# Shaping a nanobody against YcgN

The starting design is a nanobody of 122 residues, modelled against the UPF0260 protein YcgN from Gammaproteobacteria.

Target: MADTLMSDTPFWQRKTLDEMTDAEWESLCDGCGQCCLHKLMDEDTDEIYFTNVACRQLNIKTCQCRHYERRFEFEPDCIKLTRENLPDFEWLPMTCAYRLLAEGKPLPTWHPLLTGSKAAMHGERISVRHIAVKESEVRDWQDHILNKPSWAE

Starting nanobody: QVQLAESGGGLVQAGGSLRLSCAASGRTNRLSSMGWFRQAPGKERDFVAGINFLSRSIYYADSVKGRFTITRDNYKNTLYLQMDSLKPEDTAVYYCKGTRFRTPYSDGYDVWGQGTLVTVSS

Numbering is sequential along each chain, not by an antibody scheme. The nanobody's CDR3 lies across the target's strand residues L40, M41 and I48 and reaches helical W141 and Q142. CDR2 meets the target loop from P76 to K80, along with F72, N85, D88 and F89. CDR1 hydrogen-bonds to target E43, D46 and D77, and framework F47 rests against target E73.

All structures here come from models, and their effects on binding are predicted, not measured. Each round mutates the template, the best nanobody so far, and is compared with it.

## 1. T103→N and P104→D

In CDR3, T103 hydrogen-bonds to target E43, while P104 rests on target L40 and Q142. Can asparagine and aspartate take over?

The pair ranks worse, and no reliable pose emerges. Aspartate may be unwelcome beside a leucine and an acidic loop, but either mutation could be responsible.

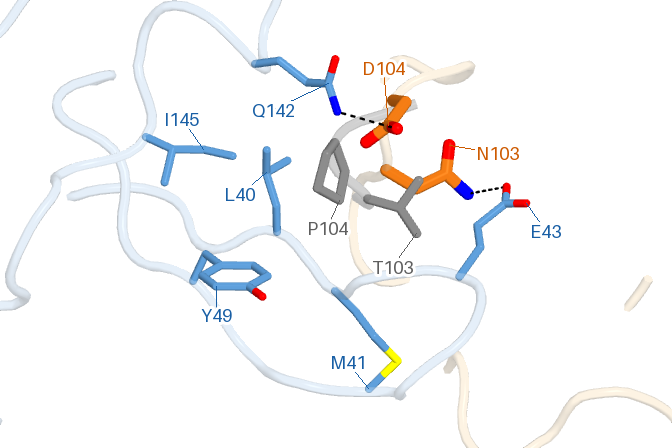
P104→D and T103→N near target L40, E43 and Q142, with old side chains gray, new ones orange and target residues blue. Here and below, any dashes link polar atoms that lie close in one sampled model; some don't hold up in repeat predictions, and the text doesn't count them.

## 2. R102→Y and D107→Q

R102 lies against target L40 and W141 and pairs its backbone with target M41. D107 hydrogen-bonds to the same tryptophan. What happens when both become uncharged?

The change is predicted to be deleterious, and the binder's placement becomes uncertain. Disturbing both partners of W141 may loosen this end of CDR3.

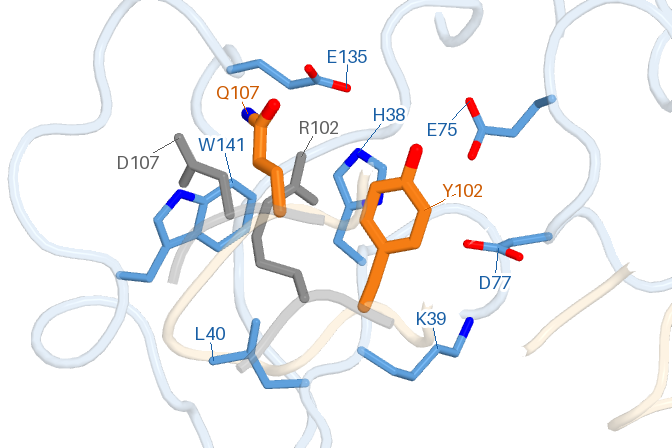
R102→Y and D107→Q laid onto the earlier pose, near target L40 and W141.

## 3. T103→N

How does asparagine fare alone, replacing the threonine that touches and hydrogen-bonds to target E43?

It ranks lower, again without a dependable pose, so round 1 did not need P104→D to lose ground. Asparagine can donate hydrogen bonds, but threonine's short, branched shape may fit better.

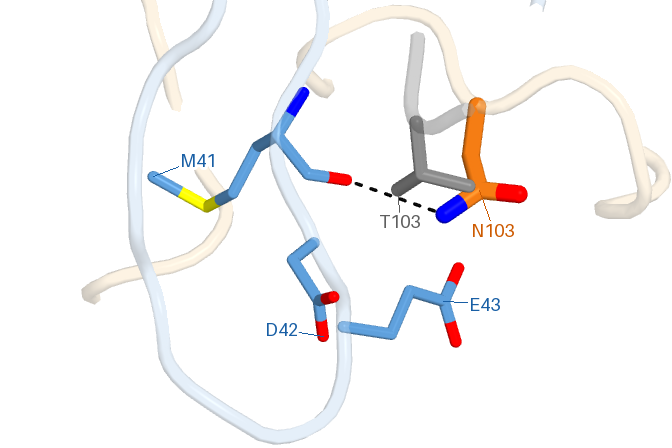
T103→N beside target M41, D42 and E43.

## 4. S55→H, R56→K and F101→M

In CDR2, S55 touches target I79 and F89 and hydrogen-bonds through its backbone to N85, while R56 forms a salt bridge with target D88. In CDR3, F101 covers target M41 and I48. What do histidine, lysine and methionine make of these sites?

Together they are predicted to boost binding, and this becomes the template. H55 keeps serine's contacts and adds a hydrogen bond to the target's C78 backbone. M101 extends its reach to target K39, L40 and D77, whereas K56 only grazes D88.

Elsewhere, binder L54 meets target M41, but the binder loses N29's bond to D46, S33's contact with P76 and N52's bond to the D77 backbone. A larger ring and a flexible methionine plausibly fill the interface better, though no single mutation can claim the gain.

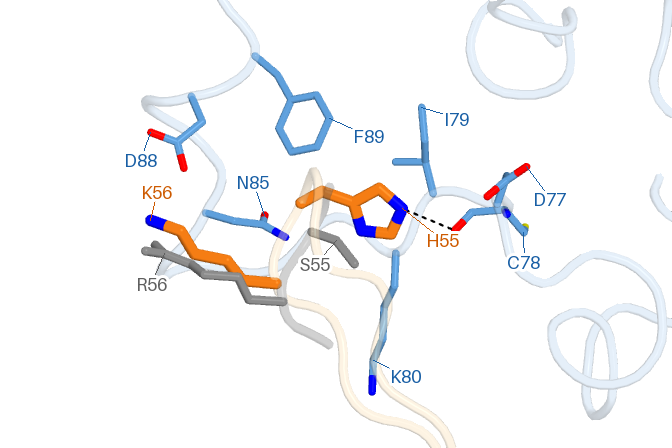
S55→H and R56→K among target C78, I79, N85, D88 and F89.

## 5. R100→K, R102→G and T103→V

R100 brushes target E43, R102 lies along target L40 and W141, and T103 now leans on target M41. Can CDR3 accept lysine, glycine and valine here?

This variant ranks far worse and has no trustworthy pose. Glycine removes an entire contacting side chain and frees the backbone, a plausible cause, although the other mutations may contribute.

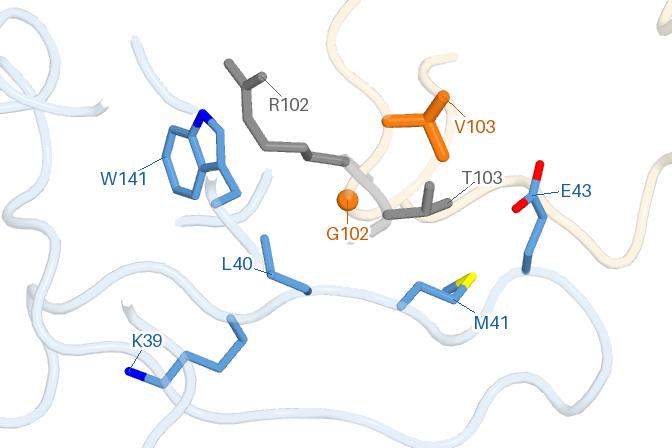
R102→G and T103→V laid onto the earlier pose, near target L40, M41, E43 and W141.

## 6. R102→I

Would hydrophobic isoleucine suit the place where R102 meets target L40, M41 and W141?

It is predicted to diminish binding sharply, and the model cannot place the binder with confidence. Isoleucine could in principle keep the backbone bond to M41, so the side chain probably matters. Arginine offers a long, flexible stem and a flat, charged tip suited to tryptophan, a combination that tyrosine and glycine also lack.

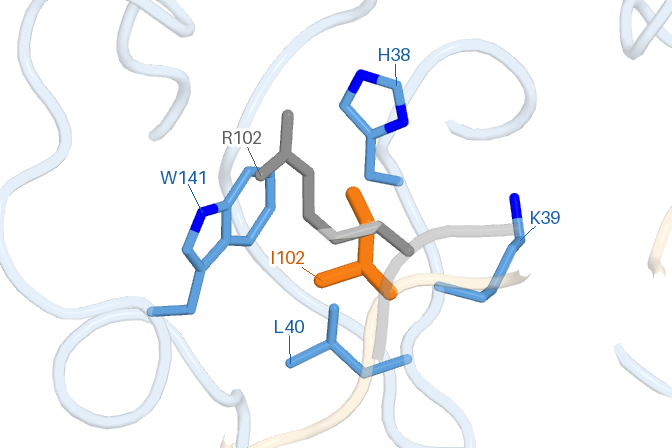
R102→I beside target K39, L40 and W141.

## 7. Y59→L and Y105→F

Y59 in CDR2 rests against target F72 and K80 and hydrogen-bonds to the K80 backbone. Y105 in CDR3 touches target Q142. How does the binder manage without either hydroxyl?

The double mutant ranks much lower, with no settled pose. Both sites lose hydrogen-bonding capacity and position 59 also loses its ring, but this round cannot separate those effects.

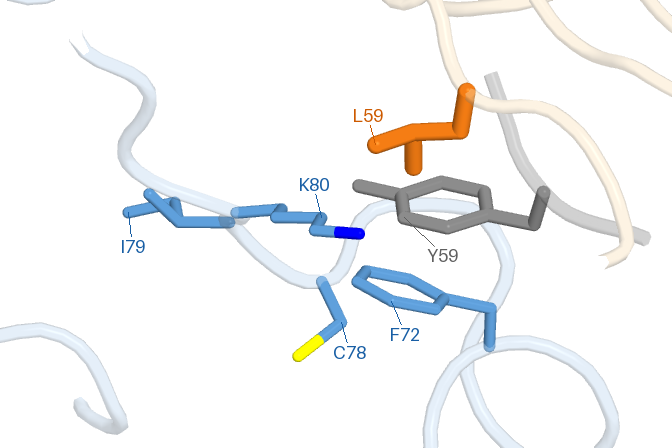
Y59→L near target F72, C78, I79 and K80.

## 8. N52→T, I58→N and T99→W

N52 hydrogen-bonds to the target's P76 backbone, I58 skims target K80, and T99 touches the same proline as N52. What follows from remodelling all three around this loop?

The combination is predicted to be strongly deleterious, and its docking is unresolved. Threonine may be too short to replace asparagine's bond, or tryptophan may crowd the site.

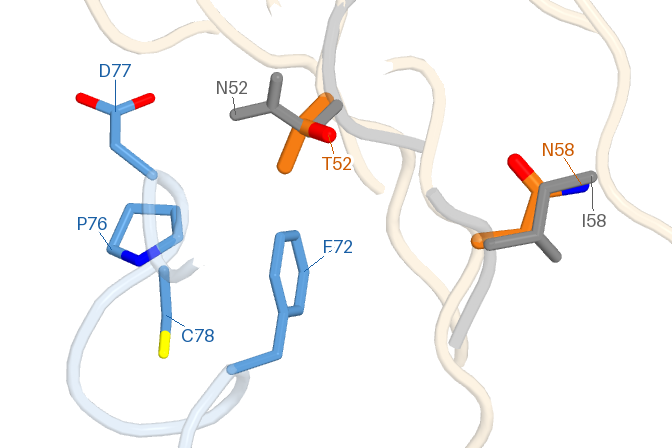
N52→T and I58→N near target F72, P76, D77 and C78.

## 9. Y59→L

What does leucine alone do in place of the tyrosine that contacts target F72 and K80?

It ranks worse, though less severely than in round 7, suggesting that Y105→F added harm there. L59 still touches F72 but loses K80 altogether. Binder K56 settles against target D88, while M101 leaves target D77. A flat ring probably spans F72 and K80 better than a branched aliphatic side chain.

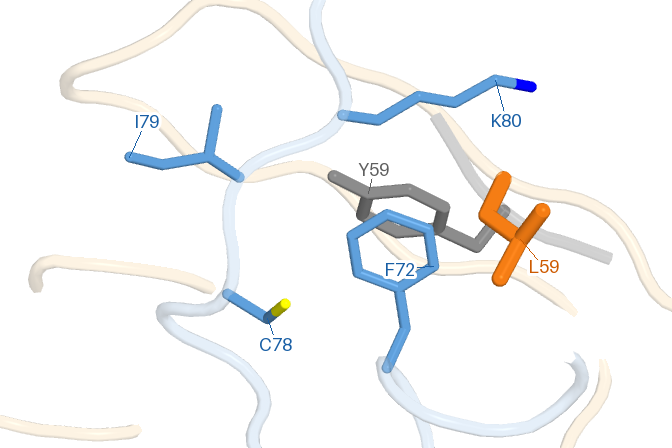
Y59→L with target F72, I79 and K80.

## 10. P104→I and Y105→F

P104 now nestles against target L40, Y49 and I145, and Y105 meets target Q142. Does a more hydrophobic CDR3 tip suit these surroundings?

The result ranks far lower and yields no credible pose. Isoleucine matches the greasy patch but lacks proline's backbone constraint, and the missing tyrosine hydroxyl may also count.

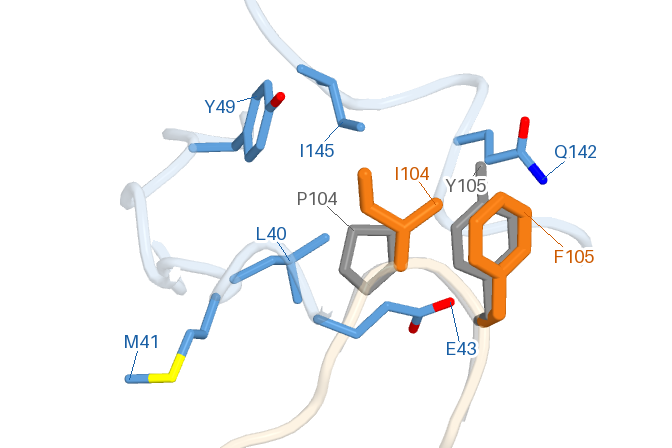
P104→I and Y105→F near target L40, Y49, Q142 and I145.

## 11. N52→H, T103→W and P104→M

N52 bonds to the target's P76 backbone, T103 touches target M41, and P104 occupies the target's L40, Y49 and I145 patch. Is there room for larger residues?

Predicted binding drops steeply, and the binder's position is left in doubt. Crowding or a reshaped CDR3 could explain this, but there are no reliable contacts to decide between them.

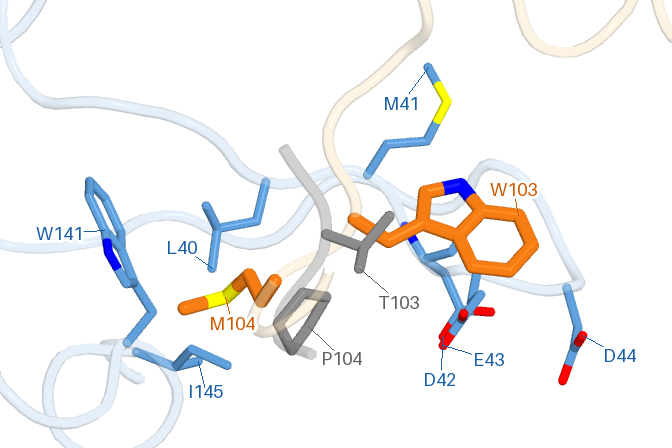
P104→M and T103→W laid onto the earlier pose, near target L40, M41, E43 and I145.

## 12. I58→N and T99→W

I58 makes only glancing contact with target K80, and T99 sits against target P76. How do these round 8 mutations behave with N52 retained?

They rank better and are carried into the template. N58 hydrogen-bonds through its backbone to K80, and W99 lies against P76, a common pairing of aromatic ring and proline. Binder S33 and Y59 gain hydrogen bonds to the target backbone at P76 and C78, respectively.

The two mutations share the credit. The comparison does single out N52→T as the damaging addition in round 8, probably because asparagine anchors this loop.

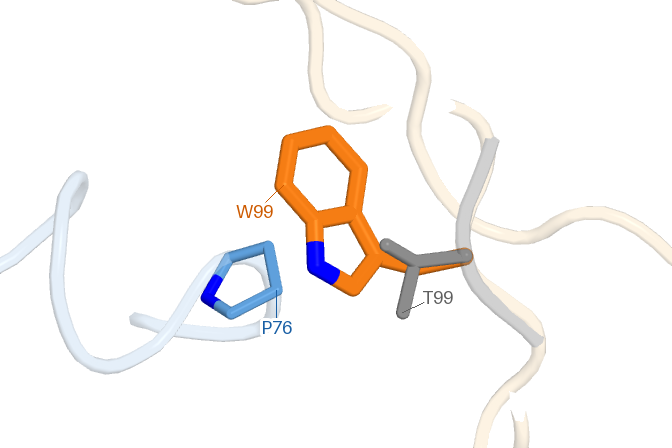
T99→W beside target P76.

## 13. L54→Y, R102→I and S106→G

L54 contacts target M41, R102 lines target L40 and W141, and S106 lightly touches target E43. What do tyrosine, isoleucine and glycine bring to the new template?

The trio ranks far worse, with no convincing placement. R102→I was already very costly alone, so little can be inferred about its companions.

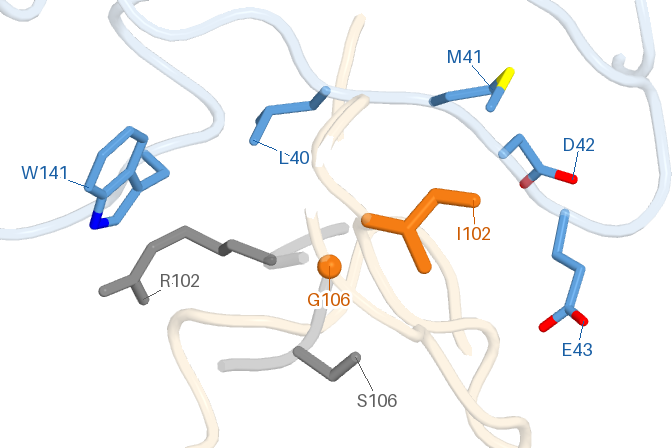
R102→I and S106→G near target L40, M41, E43 and W141.

## 14. P104→V

Valine is close to proline in size. Can it stand in against target L40, Y49 and I145?

The mutation is predicted to be deleterious. V104 moves to target K39, I48 and W91, pairing its backbone with K39. Meanwhile, binder M101 loses target D77 and Y105 loses target Q142. The changed partners suggest that proline holds the loop in register.

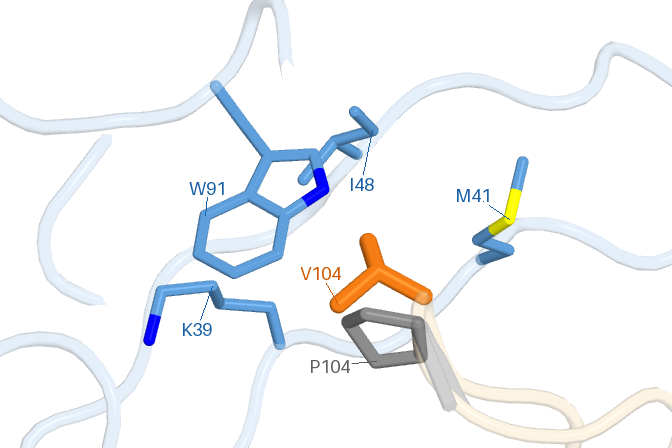
P104→V with the old binder laid onto the new pose, near target K39, M41, I48 and W91.

## 15. Y59→H

Y59 spans target F72 and K80 and now hydrogen-bonds to the target's C78 backbone. What changes with a smaller, polar ring?

The swap is predicted to be neutral, so the template keeps tyrosine. H59 touches both F72 and K80, although the C78 bond disappears, as does binder S33's bond to target P76. Set beside leucine's result, this suggests that the ring matters more than the hydroxyl.

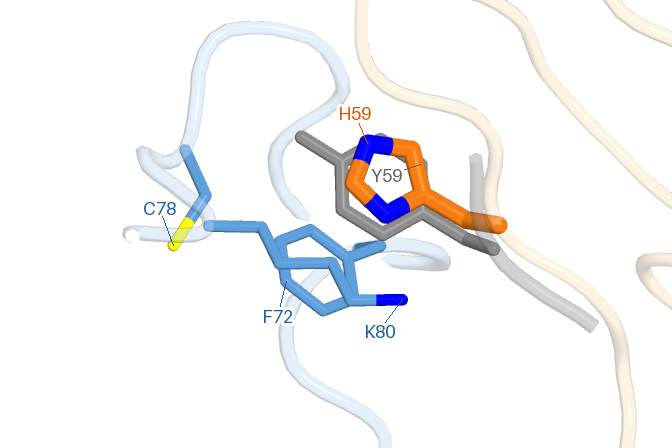
Y59→H with target F72, C78 and K80.

## 16. H55→Y

H55 lies against target I79 and F89, with its backbone bonded to target N85. How does tyrosine compare?

It ranks higher and joins the template. Y55 keeps the same partners, while binder L54 loses target M41. No new contact explains the gain, though a larger aromatic face may cover the hydrophobic pair more fully.

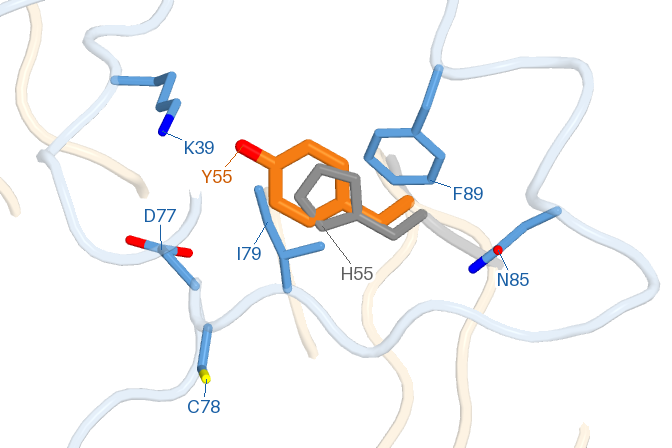
H55→Y among target C78, I79, N85 and F89.

## 17. T103→L, P104→L and Y105→L

T103 touches target M41 and hydrogen-bonds to E43, P104 fits against target L40, Y49 and I145, and Y105 meets target Q142. Can a run of leucines serve this stretch?

Binding is predicted to diminish greatly, and no pose is well supported. The tip loses its hydrogen bond to E43, its rigid proline and its aromatic ring at once, and hydrophobicity apparently cannot compensate.

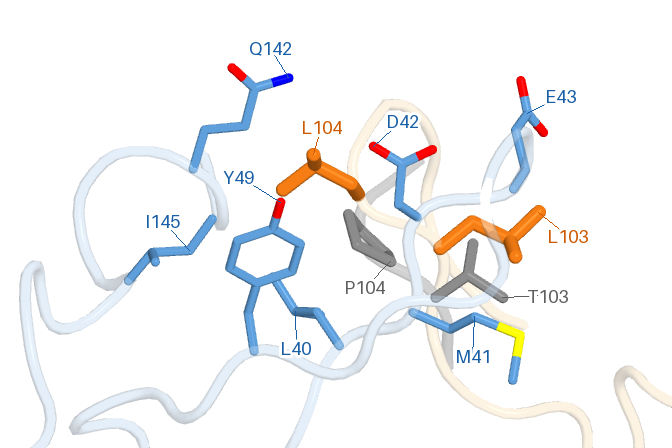
P104→L and T103→L near target L40, M41, E43, Y49 and I145.

## 18. P104→V

With Y55 in place, how does valine fare as a replacement for the proline against target L40, Y49 and I145?

It ranks far worse. V104 leaves that patch and touches target Q142, while binder T103 loses target M41 and Y105 loses Q142. Valine lands somewhere different from round 14, again suggesting that proline positions the whole tip.

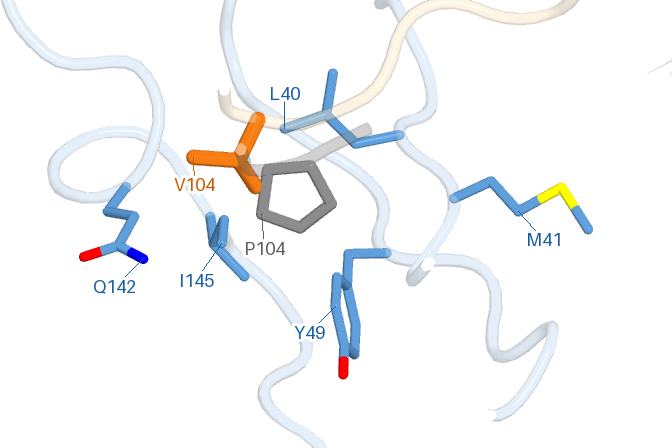
P104→V near target L40, M41, Y49, Q142 and I145.

## What the predictions favor

The best design is the template from round 16, carrying S55→Y, R56→K, I58→N, T99→W and F101→M. It ranks far better than the start, and its predicted interface is moderately confident.

Final nanobody: QVQLAESGGGLVQAGGSLRLSCAASGRTNRLSSMGWFRQAPGKERDFVAGINFLYKSNYYADSVKGRFTITRDNYKNTLYLQMDSLKPEDTAVYYCKGWRMRTPYSDGYDVWGQGTLVTVSS

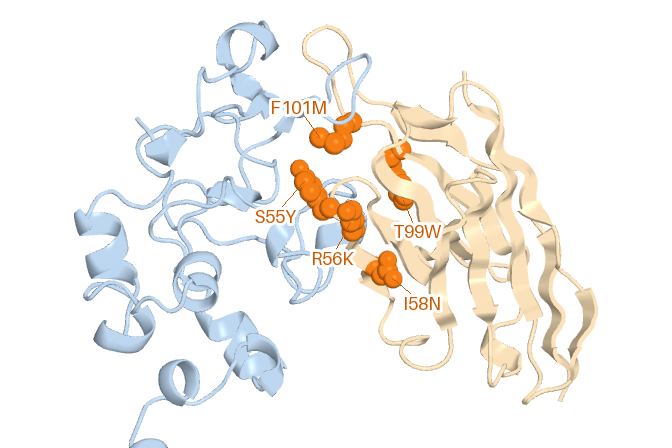
The final complex, with the target pale blue, the binder pale orange and side chains that differ from the start as orange spheres.

In CDR2, the predictions favor rings against the target's hydrophobic side chains: tyrosine at 55 for I79 and F89, and tyrosine or histidine at 59 for F72 and K80. They also favor keeping N52 bonded to the target's P76 backbone.

Other useful changes come only in groups, so their individual worth is uncertain. In the final model, binder W99 covers target F72 and P76, flexible M101 spreads over target K39 to M41 and D77, and N58's backbone bonds to target K80. Binder R30, K56 and R100 form salt bridges with target D44, D88 and E43, respectively.

At the CDR3 tip, the predictions favor the original chemistry: long, basic R102 against target L40 and W141, small, hydrogen-bonding T103 at target M41 and E43, and rigid P104 against target L40, Y49 and I145. Y105 at target Q142 also appears worth keeping, on less direct evidence. They disfavor shortening N52 to threonine, removing the ring at 59, and trading the shape and polar groups of this tip for plain hydrophobic side chains.